# Fitting a helical minibinder to MobC

The site on MobC, a plasmid mobilization relaxosome protein from an unclassified Pedobacter, is a long helical surface where aliphatic and aromatic side chains alternate with charges and amides. A binder has to cover the nonpolar stretches while leaving the polar groups with partners or access to water. The candidate is a 63-residue minibinder with two helices joined by a loop.

Target sequence: MMKKKTNRTRIVGMRFTQDEFDKLNKQFKKTTCLKLSEYLRRLIFDKPVVTTYRNQSMDDFMAGMILLKAELNSIGNNFNQLVKKVNTYKDDRTISGLLAGYELDRRKLVRQVESIYSFIEKNAALW

Starting binder: MKTKEEIIEEIEKYLKIRRRLLRILNTIPKDFDSPEEQFEEAARKVREILKELEELDEKLKKN

This is the structural model for those sequences.
């Protein structure tokens, strides 16, 4: 069988406990490396390791960020419009009617902040 | 019995929070090289904002 032309002729043996190997193998399988030896060489020589999961997670993160930003912008526009209306109208009944919509948008902002925190925390755990 | 000025002041507090959130969200996607540190810092800032919002909501519910 013909040798590959990598010219790697030196072998270093290493032993791992089962827990160490399970952790190593789990981390390896998150990467785009096809072989464990390739992964280990990249770690040892400080070469970039690209994770398949990170690449997909970043695309999903960017899509989610666009949606969250759009929702924040929509709430901001509603609040800006509300400020203009409160400054314009003197009638207490009209202002009280506007406050019902304000209450809904305020609760939506709180829920969006909770969603943003969960979104960031989930993606930080994947890192 | 909230005055117009009080209502506007309240809304402006939420607008400040929204701007802070947008600033946090706009900084994260730029740095693939240090994502763990960026995510941890962003999570800390958002948690502080959640605490501010919960305090503000409690104040409004009592009024």

All structures and binding changes here are computational predictions, not experimental observations. Each variant mutates the incumbent, the best binder so far, and its mutations carry forward only if it takes that place.

## 1. Positions 11 and 32

The mutations are I to L at position 11, which sits against target F79, L82, V83 and Y102, and F to M at position 32, a loop residue touching target M58. If you make both, predicted binding goes down. Binder L11 keeps the same partners, while M32 leaves target M58 and only grazes W127. Either lost loop packing or leucine's different shape could be responsible.

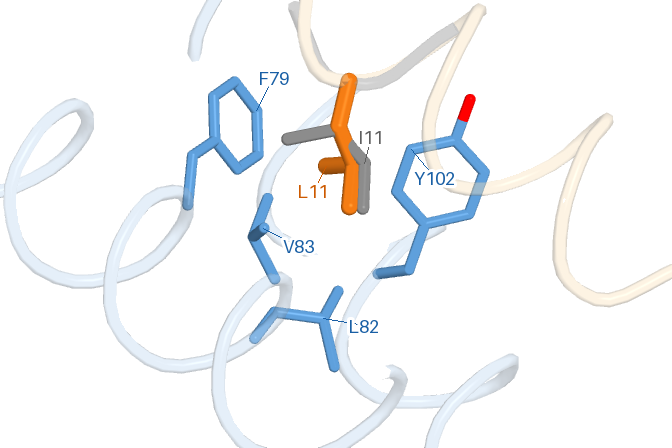
I to L at position 11, with the old side chain gray, the new one orange, and target F79, L82, V83 and Y102 blue. Only one of the repeated predictions is pictured each time, with dashes for its possible hydrogen bonds; only those that persist from model to model count as bonds in the text.

## 2. Positions 15 and 29

In the first helix, L to I at position 15 alters a contact with target G76, F79 and N80, and P to I at position 29 alters one with M62. The pair seems to leave predicted affinity intact, so the incumbent stays. Binder I15 loses target G76 while I29 adds M65, changes that may offset each other.

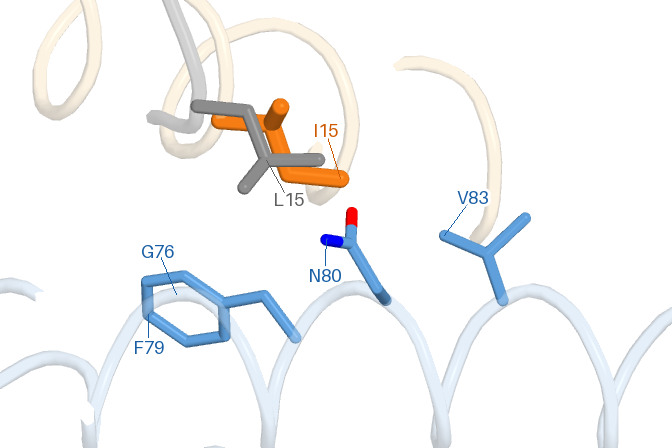
L to I at position 15, beside target G76, F79, N80 and V83.

## 3. Positions 7 and 25

This variant combines I to T at position 7, next to target L99, with L to Y at position 25, which meets M65, K69 and I116. It is predicted to bind less avidly than the incumbent. Binder T7 scarcely reaches target L99, Y25 loses I116, and binder N26 loses its hydrogen bond to K69. Both replacements are more polar, which may suit these aliphatic partners poorly.

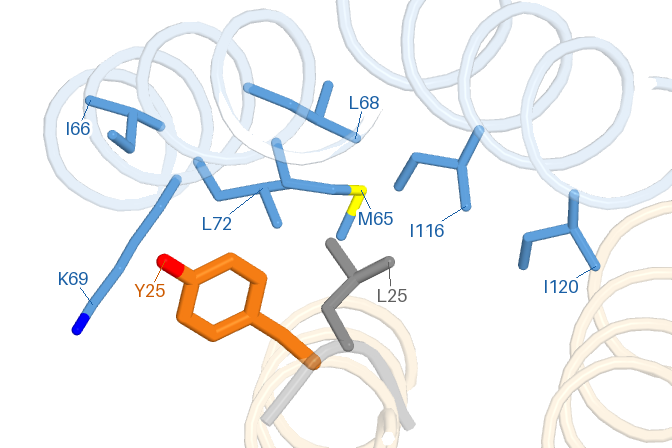
L to Y at position 25, with target residues including M65, K69 and I116.

## 4. Positions 21 and 36

L to A at position 21 trims a side chain resting on target L72 and V113, while E to K at position 36 reverses a charge beside W127. The modelled interface is likely better than the incumbent's, and both mutations carry forward. Binder A21 makes only glancing contact and K36 stays on target W127. Elsewhere, binder L25, F32 and L53 gain target L68, W127 and L109, respectively. Removing bulk may let the surrounding residues settle closer.

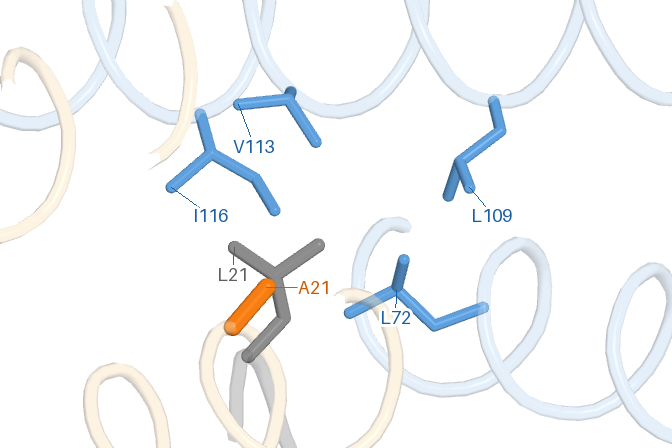
L to A at position 21, facing target L72, L109, V113 and I116.

## 5. Positions 4 and 32

K to V at position 4 removes an amine that hydrogen-bonds to the target backbone at V86 and Y89. F to R at position 32 replaces a ring lying against target R54, S57, M58 and W127. Note on this pair: predicted binding stays put, as does the incumbent. Binder V4 retains only packing with target V86, while R32 touches M58 and hydrogen-bonds to S57, perhaps compensating.

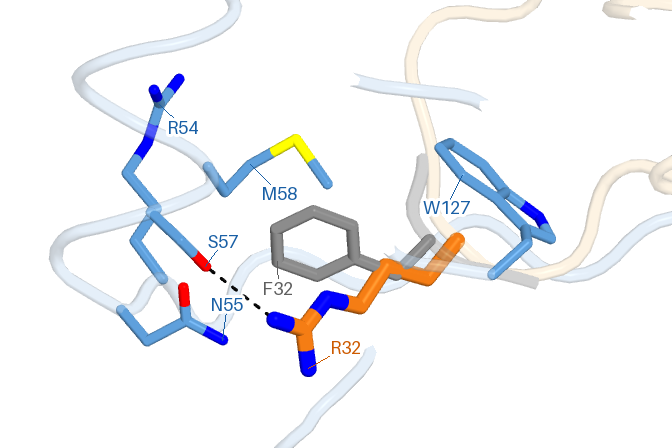
F to R at position 32, near target R54, N55, S57, M58 and W127.

## 6. Positions 14 and 18

Y to I at position 14 removes a ring nestled among target F79, Y102, R106 and L109. R to N at position 18 shortens a residue that spans target L72, I75, G76 and L109 and hydrogen-bonds to N73. Together they are expected to lower affinity sharply. Binder I14 keeps only target F79 and R106, and N18 loses the N73 bond and most of its packing. This stretch probably needs side chains with more reach.

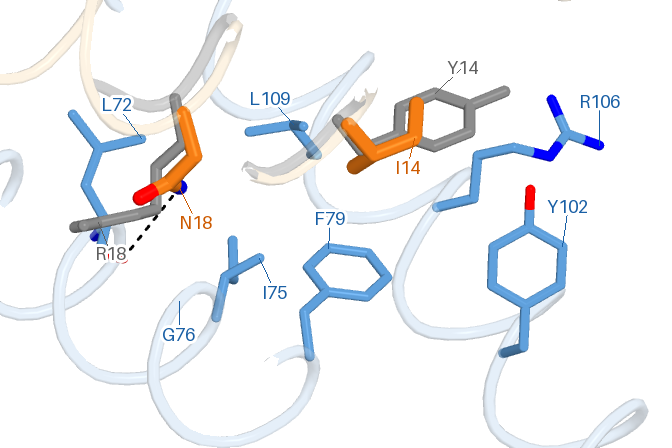
Y to I at position 14 and R to N at position 18, with target residues including L72, F79, R106 and L109.

## 7. Positions 29 and 43

The mutations are P to S at position 29, now just brushing target F61, and A to K at position 43, against Y117. If you make both, predicted binding goes up, giving a new incumbent. Binder S29 hydrogen-bonds to target K69, and K43 extends across Y117, I120 and E121. Lysine plausibly adds packing near a complementary charge, and replacing proline may ease the first helix.

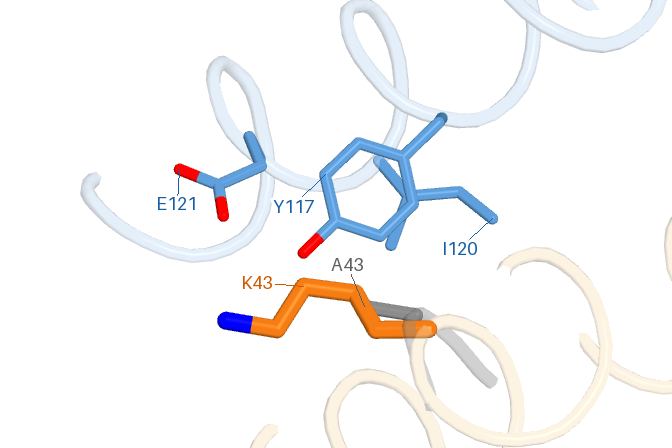
A to K at position 43, alongside target Y117, I120 and E121.

## 8. Positions 21 and 29

A to H at position 21 enlarges a residue touching target L72, and S to Y at position 29 replaces a hydrogen-bond partner of K69. The pair seems to diminish predicted affinity greatly. Binder H21 adds target V113 and I116, while Y29 trades the K69 bond for contact with M62. Binder Y14, L25 and L28 all lose packing, suggesting that the rings push the surfaces apart.

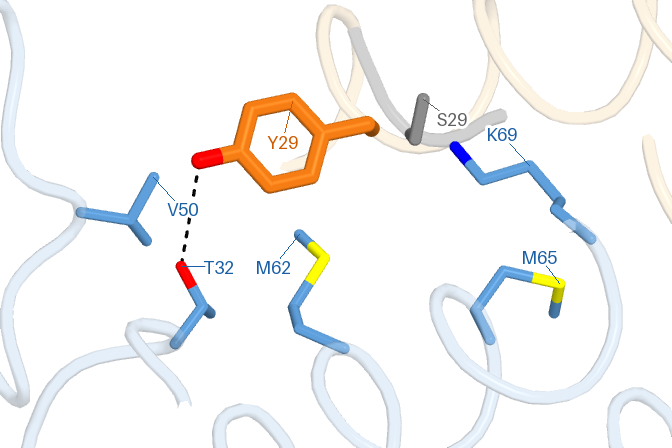
S to Y at position 29, with target residues including M62, M65 and K69.

## 9. Positions 8 and 35

This variant has I to L at position 8, against target V83 and V86, and P to V at position 35, in the loop beside target W127. It is predicted to bind far less avidly than the incumbent. Both positions keep their partners and binder L8 adds target N87, although binder S29 loses its bond to K69. These contacts do not explain so large a drop.

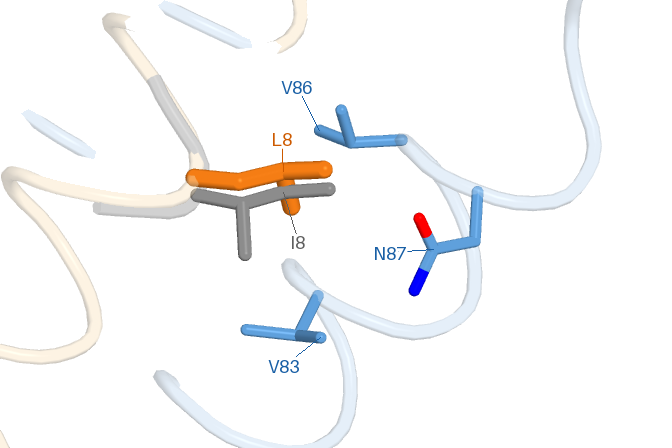
I to L at position 8, beside target V83, V86 and N87.

## 10. Positions 28 and 34

I to L at position 28 reshapes a contact with target F61, M65 and I120. S to P at position 34 changes a loop residue with no lasting target contact. The computed interface is likely better than the incumbent's, so both are kept. Binder L28 holds the same partners and P34 reaches target F61, though binder F32 and P35 lose packing. Proline may stiffen the loop favorably, or leucine may simply fit better.

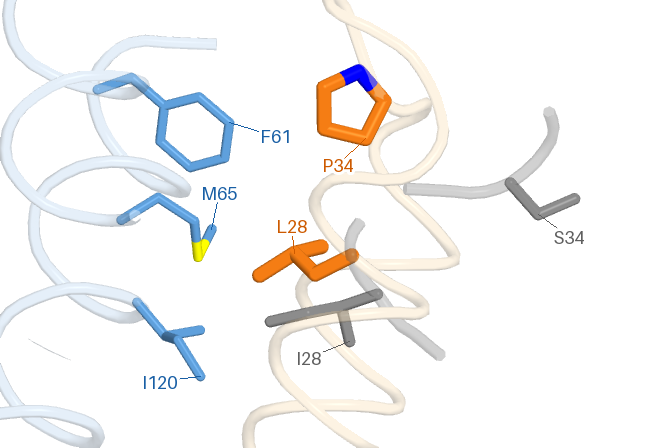
I to L at position 28 and S to P at position 34, with target F61, M65 and I120.

## 11. Positions 18 and 60

R to Y at position 18 replaces a residue that lies on target L72, G76 and L109 and hydrogen-bonds to N73. L to V at position 60 shortens one touching target R106. Note on this pair: predicted binding goes up, and both enter the incumbent. Binder Y18 covers target L72, N73 and G76 and preserves the N73 bond, while V60 still meets R106. Tyrosine may supply reach and a polar tip with less flexibility than arginine, though its effect is not isolated.

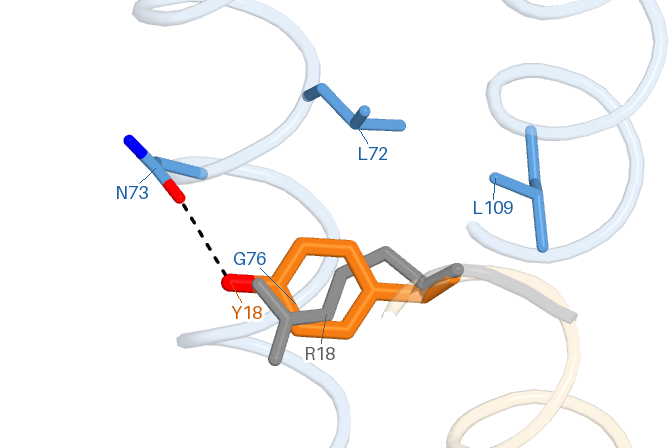
R to Y at position 18, among target L72, N73, G76 and L109.

## 12. Positions 22 and 26

L to N at position 22 changes a contact with target L72 and N73, and N to D at position 26 puts a charge on a hydrogen-bond partner of K69. They are expected to leave affinity intact, and neither is kept. Binder D26 forms a salt bridge with target K69, while N22 touches only L72. Better charge pairing may balance poorer packing.

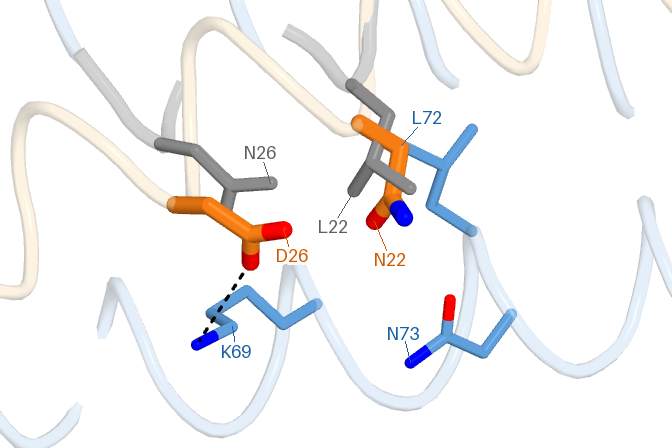
L to N at position 22 and N to D at position 26, near target K69, L72 and N73.

## 13. Positions 21 and 47

The mutations are A to W at position 21, lightly touching target L72, and R to Y at position 47, which rests on Y117 and hydrogen-bonds to it. If you make both, predicted binding falls steeply. Binder W21 reaches target L72, V113 and I116 and bonds to Q112, while Y47 keeps only packing with Y117. Binder Y14 loses target L109, and Y18 loses its N73 bond. As with histidine, bulk at position 21 may unseat the neighbors.

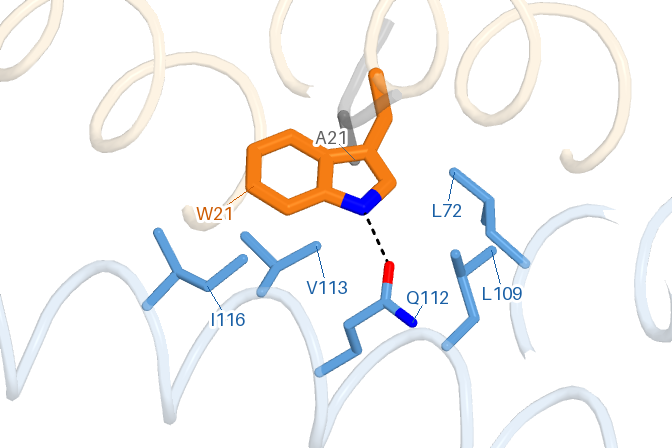
A to W at position 21, facing target L72, L109, Q112, V113 and I116.

## 14. Positions 47 and 54

R to Y at position 47, beside target Y117, now accompanies E to I at position 54, which removes a negative charge near target E114. This variant is predicted to bind about as well as the incumbent, which stays. Binder Y47 again loses the hydrogen bond, and I54 finds no consistent partner. This points to tryptophan as the previous variant's main liability, unless relief of repulsion masks a cost here.

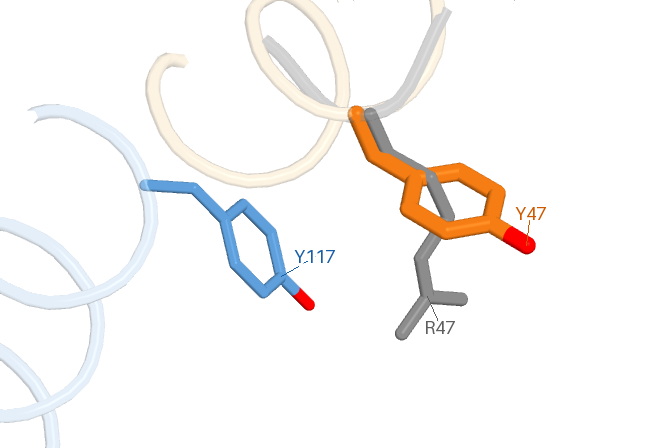
R to Y at position 47, beside target Y117.

## 15. Positions 26 and 57

N to Y at position 26 replaces an amide bonded to target K69. D to E at position 57 lengthens a residue that forms a salt bridge with target R106 and touches V110. The pair is expected to lower affinity severely. The binder cannot be placed reliably on the target, so there are no contacts to explain the loss.

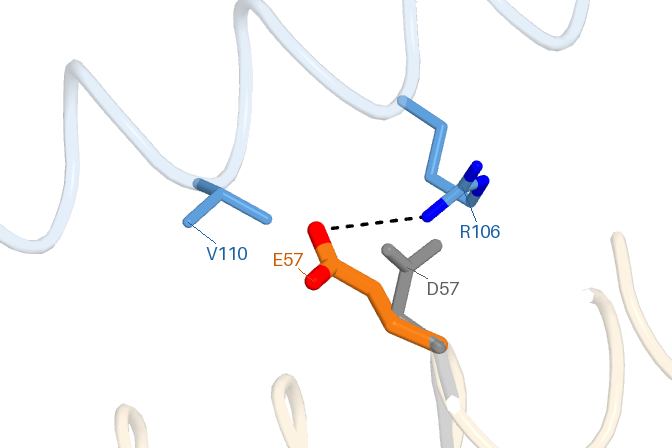
D to E at position 57, with target R106 and V110.

## 16. Positions 39 and 43

F to V at position 39 shrinks a contact with target F61, N123, A124 and W127, and K to H at position 43 alters one with Y117 and E121. The pair seems to leave predicted affinity intact, and the incumbent stands. Binder V39 keeps only target A124 and W127, while H43 adds I120, possibly making up the difference.

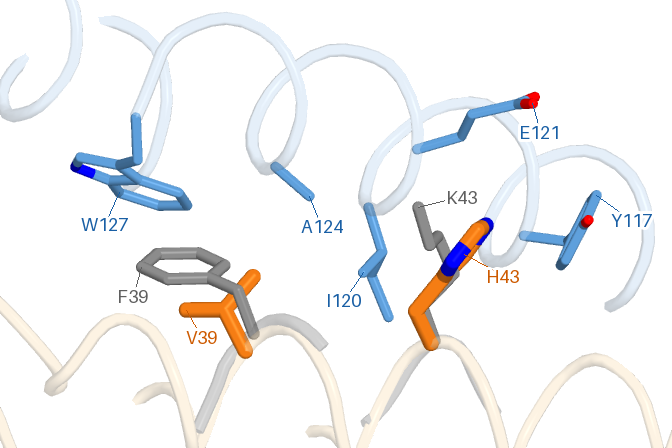
F to V at position 39 and K to H at position 43, with the old binder overlaid on the new pose beside target Y117, I120, E121, A124 and W127.

## The resulting design

Variant 11 is the best overall, with far better predicted binding than the start. It carries the paired mutations of variants 4, 7, 10 and 11.

Final binder: MKTKEEIIEEIEKYLKIYRRALRILNTLSKDFDPPKEQFEEAKRKVREILKELEELDEKVKKN

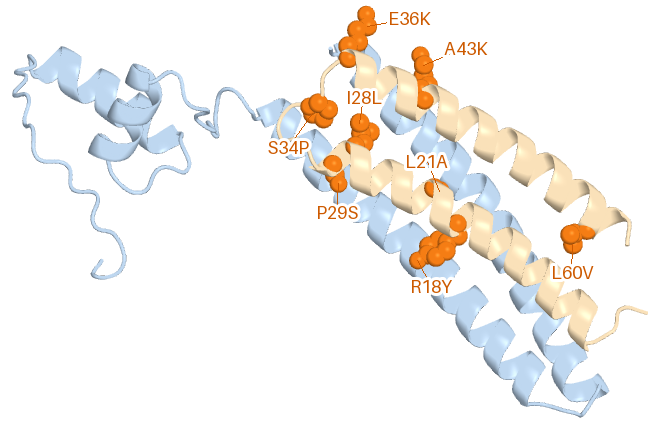
The final complex, with the target pale blue, the binder pale orange, and side chains that differ from the start as orange spheres.

Because mutations come in pairs, preferences at single positions are inferences. The predictions favor an extended nonpolar face: binder I8, I11 and L15 cover the target from F79 to V86, binder L22, L25 and L28 cover F61 to L72, and binder V46, L50 and L53 cover L109 to Y117. They also favor long side chains at binder positions 14 and 18, both tyrosine in the best design, next to a small one at 21.

Around this face, the favored design offers short hydrogen-bonding residues at 26 and 29 to target K69, a polar tip at 18 to N73, lysine at 43 near E121, and aspartate at 57 to R106. Positions 39, 47 and 54 appear more forgiving. The predictions argue against shortening 14 and 18 together, and against rings at 21 or, less certainly, at 25, 26 and 29. A larger side chain that gains contacts of its own can still cost its neighbors theirs.